# Side-chain substitutions in a minibinder for adenosylcobinamide kinase

The target was adenosylcobinamide kinase: MTDHIGKISIPSGLTLITGGARSGKSSLALRIGQNWGQQVHFIATASAGDDDMARRIENHKSERPDDWETTEAPLEVASAVAEVPPNSLLILDCLTMWTANMLLSGAETGRIEDEALRLSSEIVERESPSIVVTNEVGLGIVPDNELSRQYRDLLGRVNQSVAHNAAQTLFACSGKVLRLENIEDVL

The starting binder was: GLDVEVDPDEEGVTFIVTFEGTTAEARVSDRGKSIKPLSYPSEEAKYEFLKYMIPSLVYIQQLKDDGVDDLTKEDYRSIFRYYFEQ

Predicted complex (target, then binder):
Amino acid sequence: MTDHIGKISIPSGLTLITGGARSGKSSLALRIGQNWGQQVHFIATASAGDDDMARRIENHKSERPDDWETTEAPLEVASAVAEVPPNSLLILDCLTMWTANMLLSGAETGRIEDEALRLSSEIVERESPSIVVTNEVGLGIVPDNELSRQYRDLLGRVNQSVAHNAAQTLFACSGKVLRLENIEDVL
Amino acid sequence: GLDVEVDPDEEGVTFIVTFEGTTAEARVSDRGKSIKPLSYPSEEAKYEFLKYMIPSLVYIQQLKDDGVDDLTKEDYRSIFRYYFEQ
């Protein structure tokens, strides 16, 4: 019987990790991958902007084990996911940046929401578990302008669509984690 | 072209961005979470400015979340240039 402070199990399907800035959500995803014990495939939705940024990212990546496969996919995440071996743990970091990239690319917000739902459905069908990282809307960019409000609302809808298909949602805060319950399951 | 002036202080950073002959100014505060447009010549310029600003700031925040806390003025310029030139 798992105690209240026991290890977090990673079920088959999609585990969504959410939280705010400096919440430890990316560190949690990395720790899960490190403890997985089998193959890990990491998909990054952020890209280096120049050679200096690439070096900083590489220096930071020294915390990832050398044997992880890493793919950069700022826009074409579904294609990147399709190429991940079915027996590998997938870590997708993150929906926050992916949503921003899609909006900058000129994609309609309804299309972005549809892609998020399709992507999450594809991830859920993988044989091995998958970890998806995102930002909690209320703990991110504070909208003092209409476009920031539109992005915040879009990210909120993306997060809800993905969380709906998730087997588990984890909320990271101050280096701690809570497992969130579906509203349907607590009524 | 794109030119970015960066003016940090203890509470935030003011960006003055010139893009295709249009100059806009915005202030980012609250540790990168708040974007306040300060000046812009038109609503179209404001929209174009913020359209690129958001992905730039999301990337900056992700870097800070990953422990990259020593971003310089030139780092900010490079990040903005990358996203504005997408």

Nothing was measured at the bench; every structure and every effect on binding was a computed prediction.

## Round 1

Grafting V58→S and D69→Q onto the starting design greatly loosened its predicted grip. Binder V58, in the first helix, had nestled among target T96, M97, A100 and Y151, while loop residue D69 formed a salt bridge with target R22. The variant could not be placed reliably and was dropped. Serine probably suited that largely nonpolar patch poorly, although the two effects were not separated.

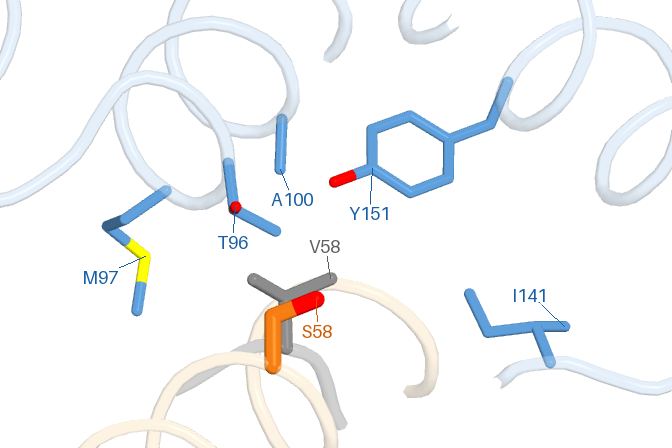
V58→S beside target T96, M97, A100 and Y151, with the old side chain gray, the new one orange and target residues blue. Dashes in these pictures mark polar contacts in a single prediction; some don't hold up in repeat predictions, and the text doesn't count them.

## Round 2

D75→L with S78→T seemed to hurt predicted binding badly. In the binder's second helix, D75 had touched target M53 and paired with R56, while S78 hydrogen-bonded to target D50. No dependable complex emerged, and the pair was discarded. Leucine cannot form a salt bridge, which may explain part of the loss.

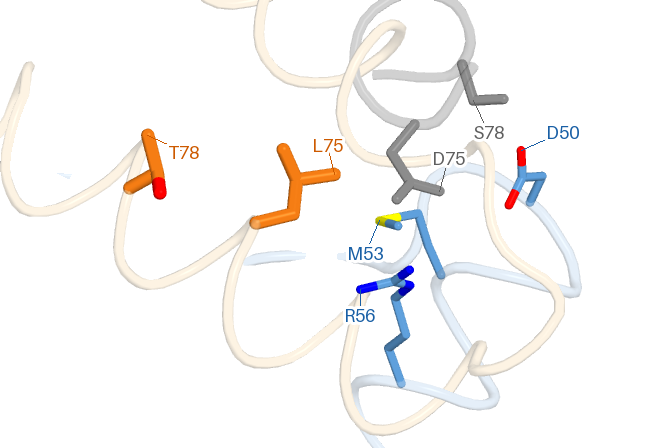
D75→L and S78→T, overlaid on the earlier design's pose, near target D50, M53 and R56.

## Round 3

The computed effect of I54→L, P55→V and D69→H was favorable for binding. Binder L54 kept target L147 and Y151 but lost S148, V55 met target A100 and L104 as proline had, and H69 gave up the bridge to target R22. Binder D30 took over that bridge, while K51 reached target L147 and D66 hydrogen-bonded to target S26. Removing proline may have steadied the first helix, but no substitution could be credited alone. All three entered the working design.

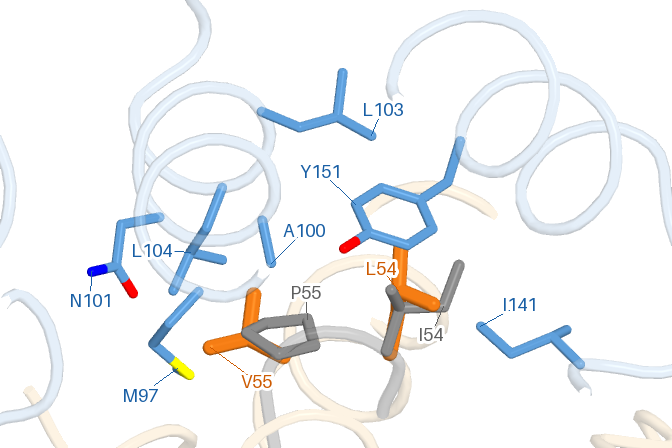
I54→L and P55→V beside target A100, L104 and Y151.

## Round 4

With K33→M, V55→Q and Y83→T, the predicted result was a loss of binding. Binder M33, on the fourth strand, made backbone hydrogen bonds with target G140 and V142. However, Q55 lost target A100, T83 lost tyrosine's light contacts, and binder Y52 left target L104. Poorer nonpolar coverage may have outweighed the strand pairing, and the set was rejected.

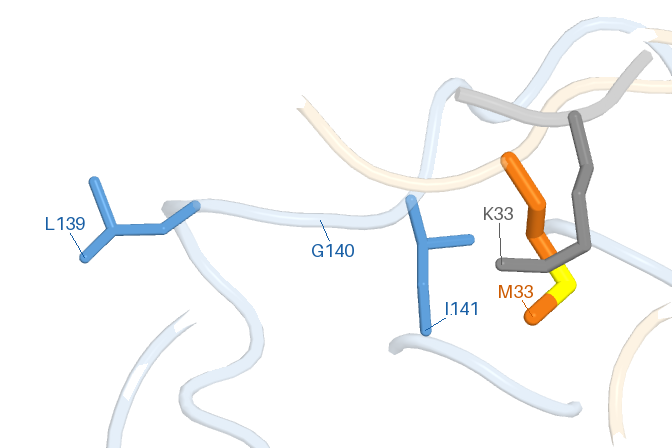
K33→M beside target L139, G140 and I141.

## Round 5

Y82→Q made predicted binding essentially no different. The binder's second-helix tyrosine had hydrogen-bonded to target S47 and rested against G49, whereas glutamine only brushed that loop. The ring appeared dispensable, but the working design stayed as it was.

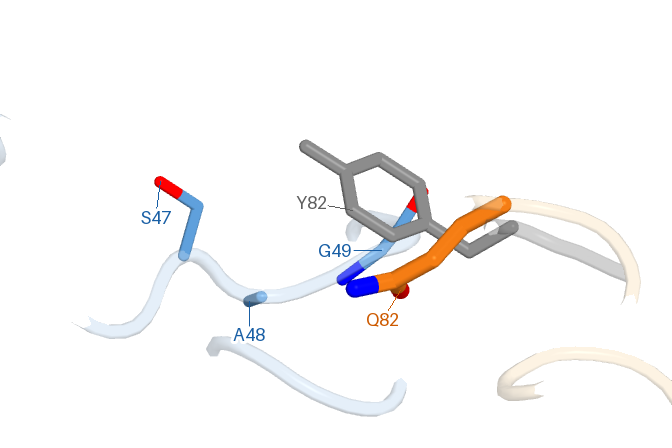
Y82→Q beside target S47, A48 and G49.

## Round 6

Grafting V68→I onto the working design left its modelled grip about the same. The larger loop residue kept target H60 and reached I57, and binder Y59 regained contact with target S47. The extra contact brought no evident benefit, so valine stayed.

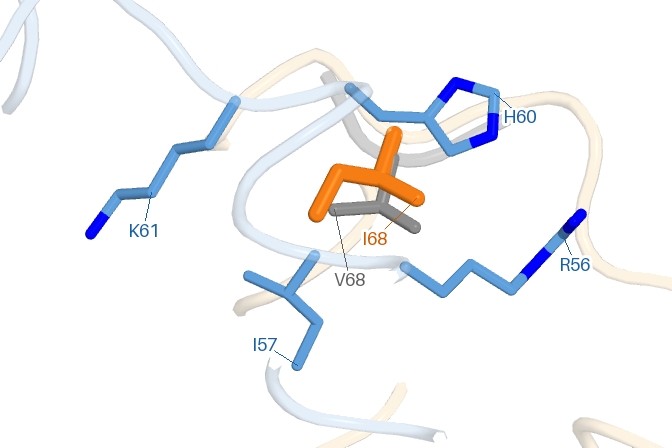
V68→I beside target I57 and H60.

## Round 7

D30→Y, D65→N and Y82→T together seemed to hurt predicted binding. Binder Y30 lost the salt bridge to target R22, although N65 hydrogen-bonded to that arginine's backbone. Binder T82 kept target G49 but lost the bond to S47, and binder D66 released target S26. Removing two negative charges near a basic stretch was a plausible cause. None was retained.

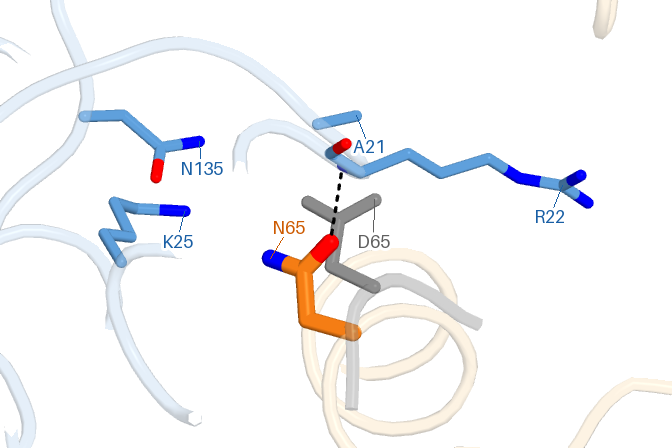
D65→N beside target A21, R22 and K25.

## Round 8

The computed effect of D75→I and Y83→K was strongly unfavorable for binding. Binder D75 had paired with target R56, and Y83 had grazed target M97, N101 and L104. The variant had no trustworthy placement and was dropped. As in round 2, suspicion fell on losing the aspartate, though neither round isolated it.

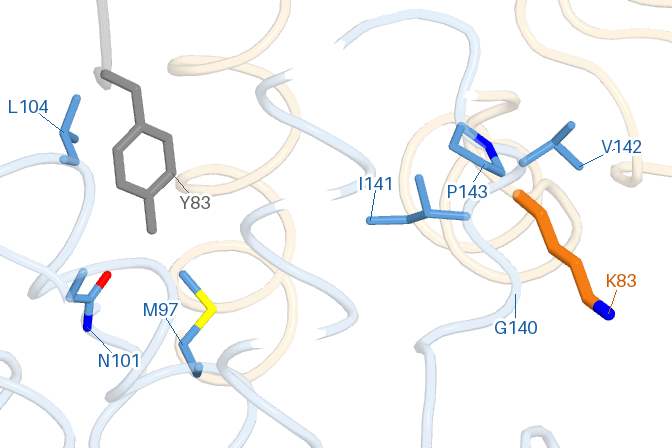
Y83→K, overlaid on the earlier design's pose, near target M97, N101 and L104.

## Round 9

When the binder took on K33→L, the predicted result was an improvement in binding. Lysine had lain against target L139 and I141, while leucine only skimmed I141 and V142. A nonpolar side chain may have suited this hydrophobic loop, but the contacts did not explain the gain. L33 was carried forward.

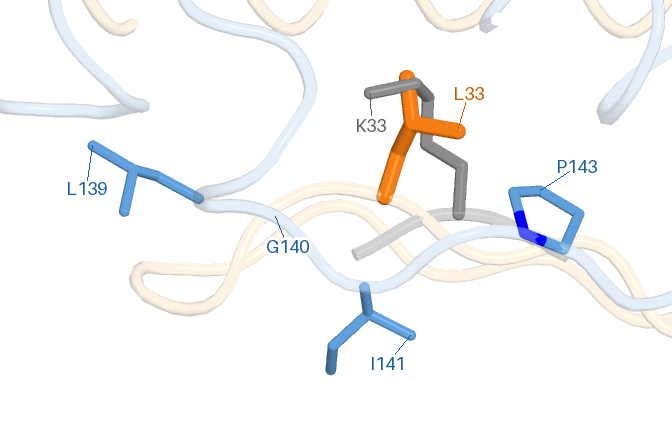
K33→L beside target L139, G140 and I141.

## Round 10

R31→D with Y59→F made predicted binding little different. Binder position 31 traded target I141 for faint contact with L139 and G140. Binder F59 lost the hydrogen bond to the backbone of target S47 but still lay against A46, S47 and M97, suggesting that the hydroxyl contributed little. Neither was kept.

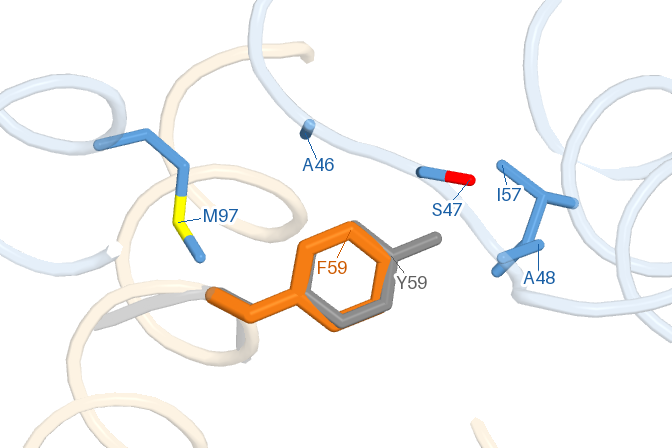
Y59→F beside target A46, S47 and M97.

## Round 11

Grafting L33→S, L50→R and Q62→A onto the working design loosened its predicted grip. Binder S33 made the same light contacts as leucine. In the first helix, R50 lost target L147, and A62 lost glutamine's hydrogen bond to target D93 and contact with C94. Any of the three might have contributed, and all were discarded.

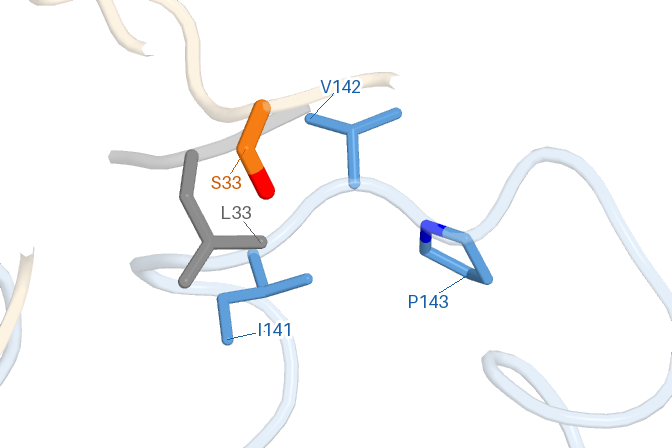
L33→S beside target I141, V142 and P143.

## Round 12

L57→T with Y82→Q seemed to help predicted binding. Binder Q82 now hydrogen-bonded to the backbone of target S47 and G49, while position 57 made no lasting target contact before or after. Binder P37 and K51 also gained target N145 and L104, respectively. Since Y82→Q alone had been neutral in round 5, the gain may have depended on T57 or on the changed background. Both joined the working design.

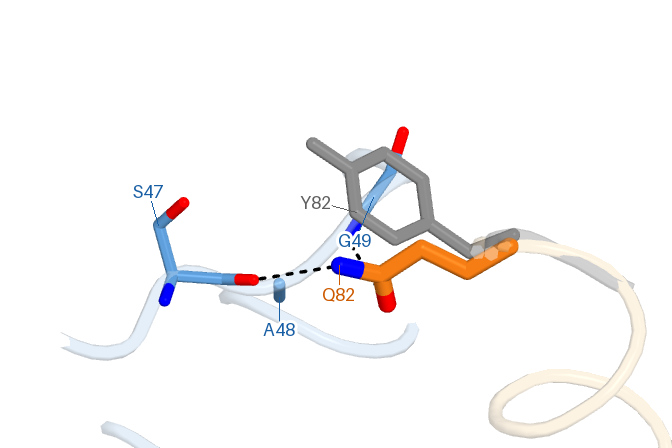
Y82→Q next to target S47, A48 and G49.

## Round 13

The computed effect of Y47→R, Q61→L and Q82→L was roughly neutral for binding. Binder R47 lost target L147, L61 only grazed target A21 and N135, and L82 lacked glutamine's hydrogen bonds. Binder Q62 gained target T96. The lost contacts were apparently minor or offset, and the set was not adopted.

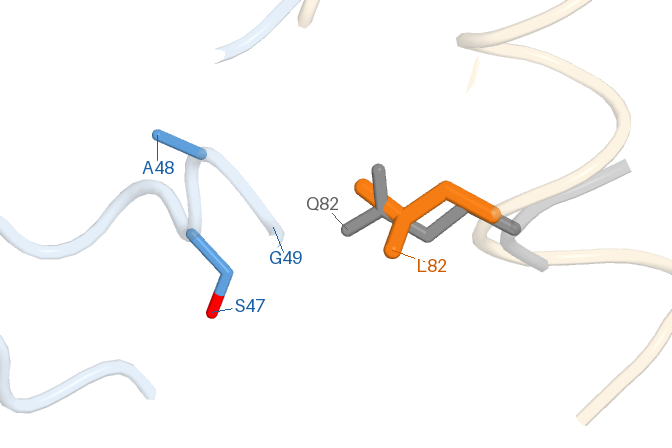
Q82→L beside target S47, A48 and G49.

## Round 14

Y59→I made predicted binding much weaker. Isoleucine still met target A46 and M97 but lost tyrosine's hydrogen bond, by then directed at the backbone of target A48. Binder Q82 also stopped resting against target G49. Because phenylalanine had been tolerated without a hydroxyl, the likelier cause was exchanging a flat ring for a shorter, branched side chain. Tyrosine stayed.

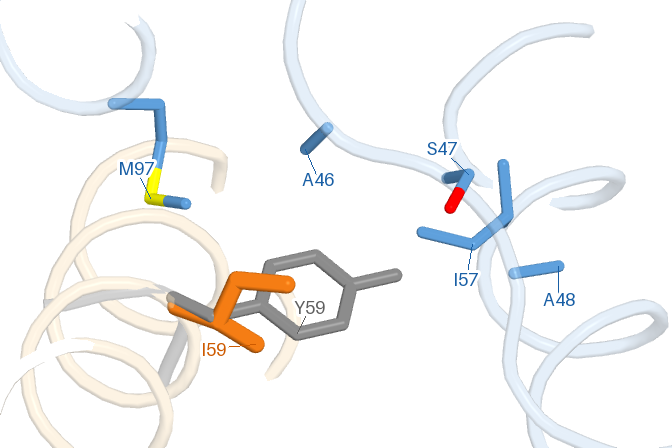
Y59→I beside target A46, A48 and M97.

## Round 15

Grafting D3→S onto the working design left its predicted grip essentially unchanged. This position in the binder's first strand made no persistent target contact with either side chain, consistent with the outcome. Aspartate was retained.

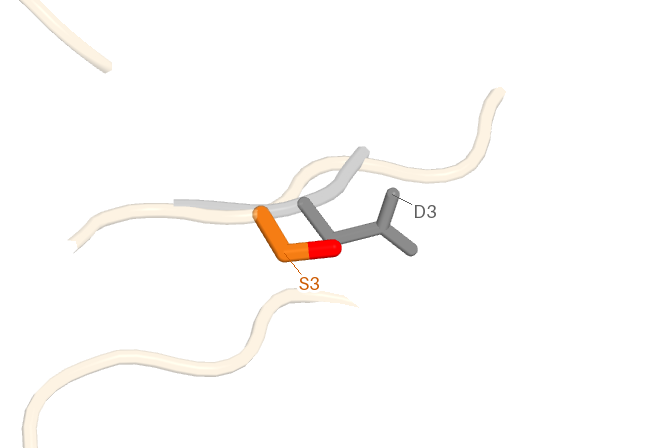
D3→S, with no target residue near enough to be drawn.

## Round 16

G32→S, V58→H and D65→W together seemed to hurt predicted binding. Binder S32 brushed target G140 as glycine had, but H58 kept only target Y151 from valine's patch. Binder W65 spread over target G20, A21, K25 and N135, giving up a salt bridge to K25 and a hydrogen bond to the R22 backbone. Bulk probably compensated poorly for matched shape and charge, and the set was rejected.

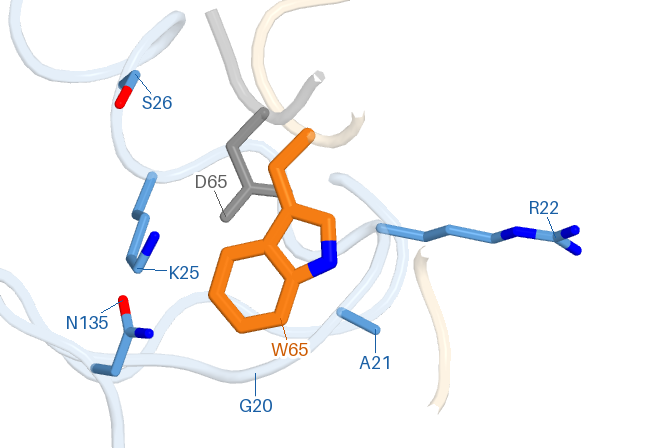
D65→W beside target G20, A21, R22, K25 and N135.

## Round 17

The computed effect of S34→T and L63→A was about neutral for binding. Binder T34 lay against target V142 as serine had, while A63 no longer reached target I57. New contacts from binder Q62 to target T96 and N135 may have compensated. Neither substitution was kept.

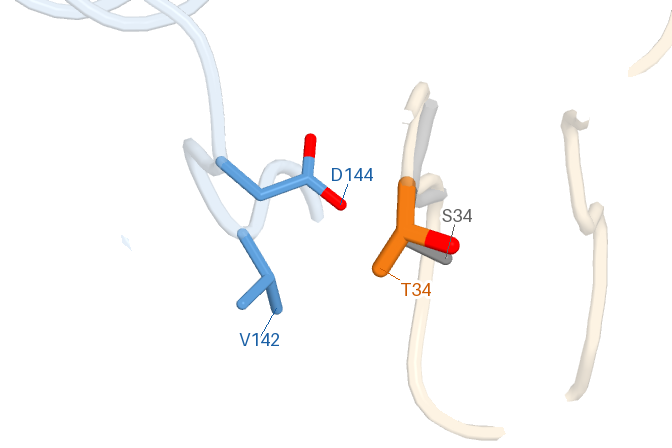
S34→T beside target V142 and D144.

## Round 18

With Y47→E, the predicted result was no appreciable change in binding. The binder's first-helix tyrosine had leaned on target L147, which glutamate scarcely reached, and binder K51 lost target L104. As in round 13, these contacts appeared peripheral. The working design kept tyrosine.

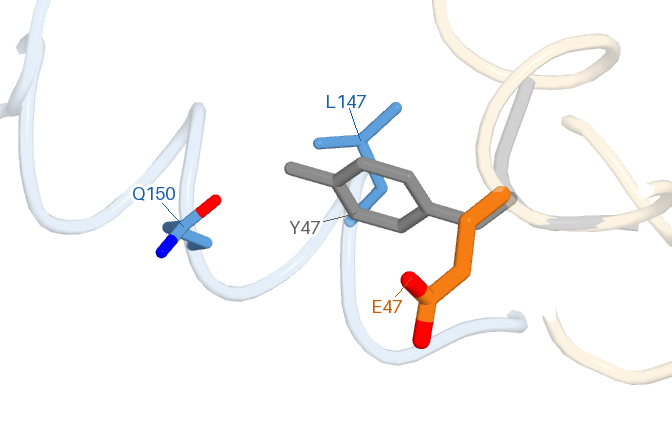
Y47→E beside target L147 and Q150.

## The final design

The best design came from round 12, and its predicted binding was far better than the starting binder's. It carried K33→L, I54→L, P55→V, L57→T, D69→H and Y82→Q.

Its sequence was: GLDVEVDPDEEGVTFIVTFEGTTAEARVSDRGLSIKPLSYPSEEAKYEFLKYMLVSTVYIQQLKDDGVHDLTKEDYRSIFRQYFEQ

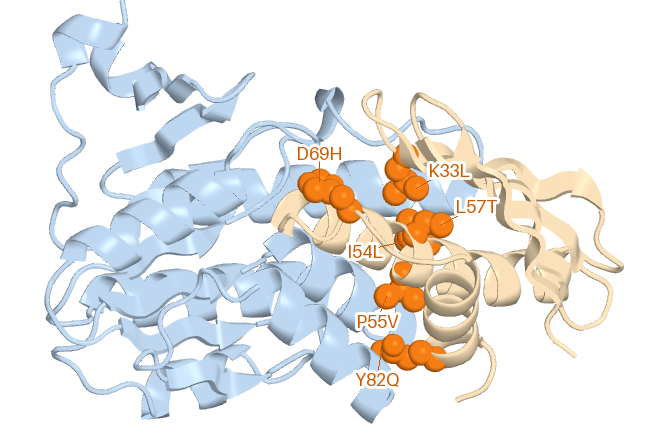
The final complex, with the target pale blue, the binder pale orange and side chains that differ from the start as orange spheres.

## What the target wanted from a binder

The predictions favored a first helix presenting nonpolar side chains, L54, V55 and V58, to the target surface formed by T96, M97, A100, L104 and Y151. The clearest preference was for an aromatic ring at binder position 59, against target A46 and M97. On the fourth strand, binder L33 and I35 hydrogen-bonded through their backbones to the target loop from G140 to N145, and leucine was favored over lysine at position 33.

Polar contacts surrounded this core. Binder D30, D65 and D75 paired with target R22, K25 and R56, respectively, and binder Q62 hydrogen-bonded to target D93. Variants that replaced any of these four fared worse, as did those with polar residues at binder position 55 or 58, though always alongside other substitutions. Binder positions 3, 34, 47, 63, 68 and 82 were more forgiving. Overall, the predictions favored preserving those acidic partners and avoiding both polar side chains in the nonpolar core and the loss of the ring at position 59.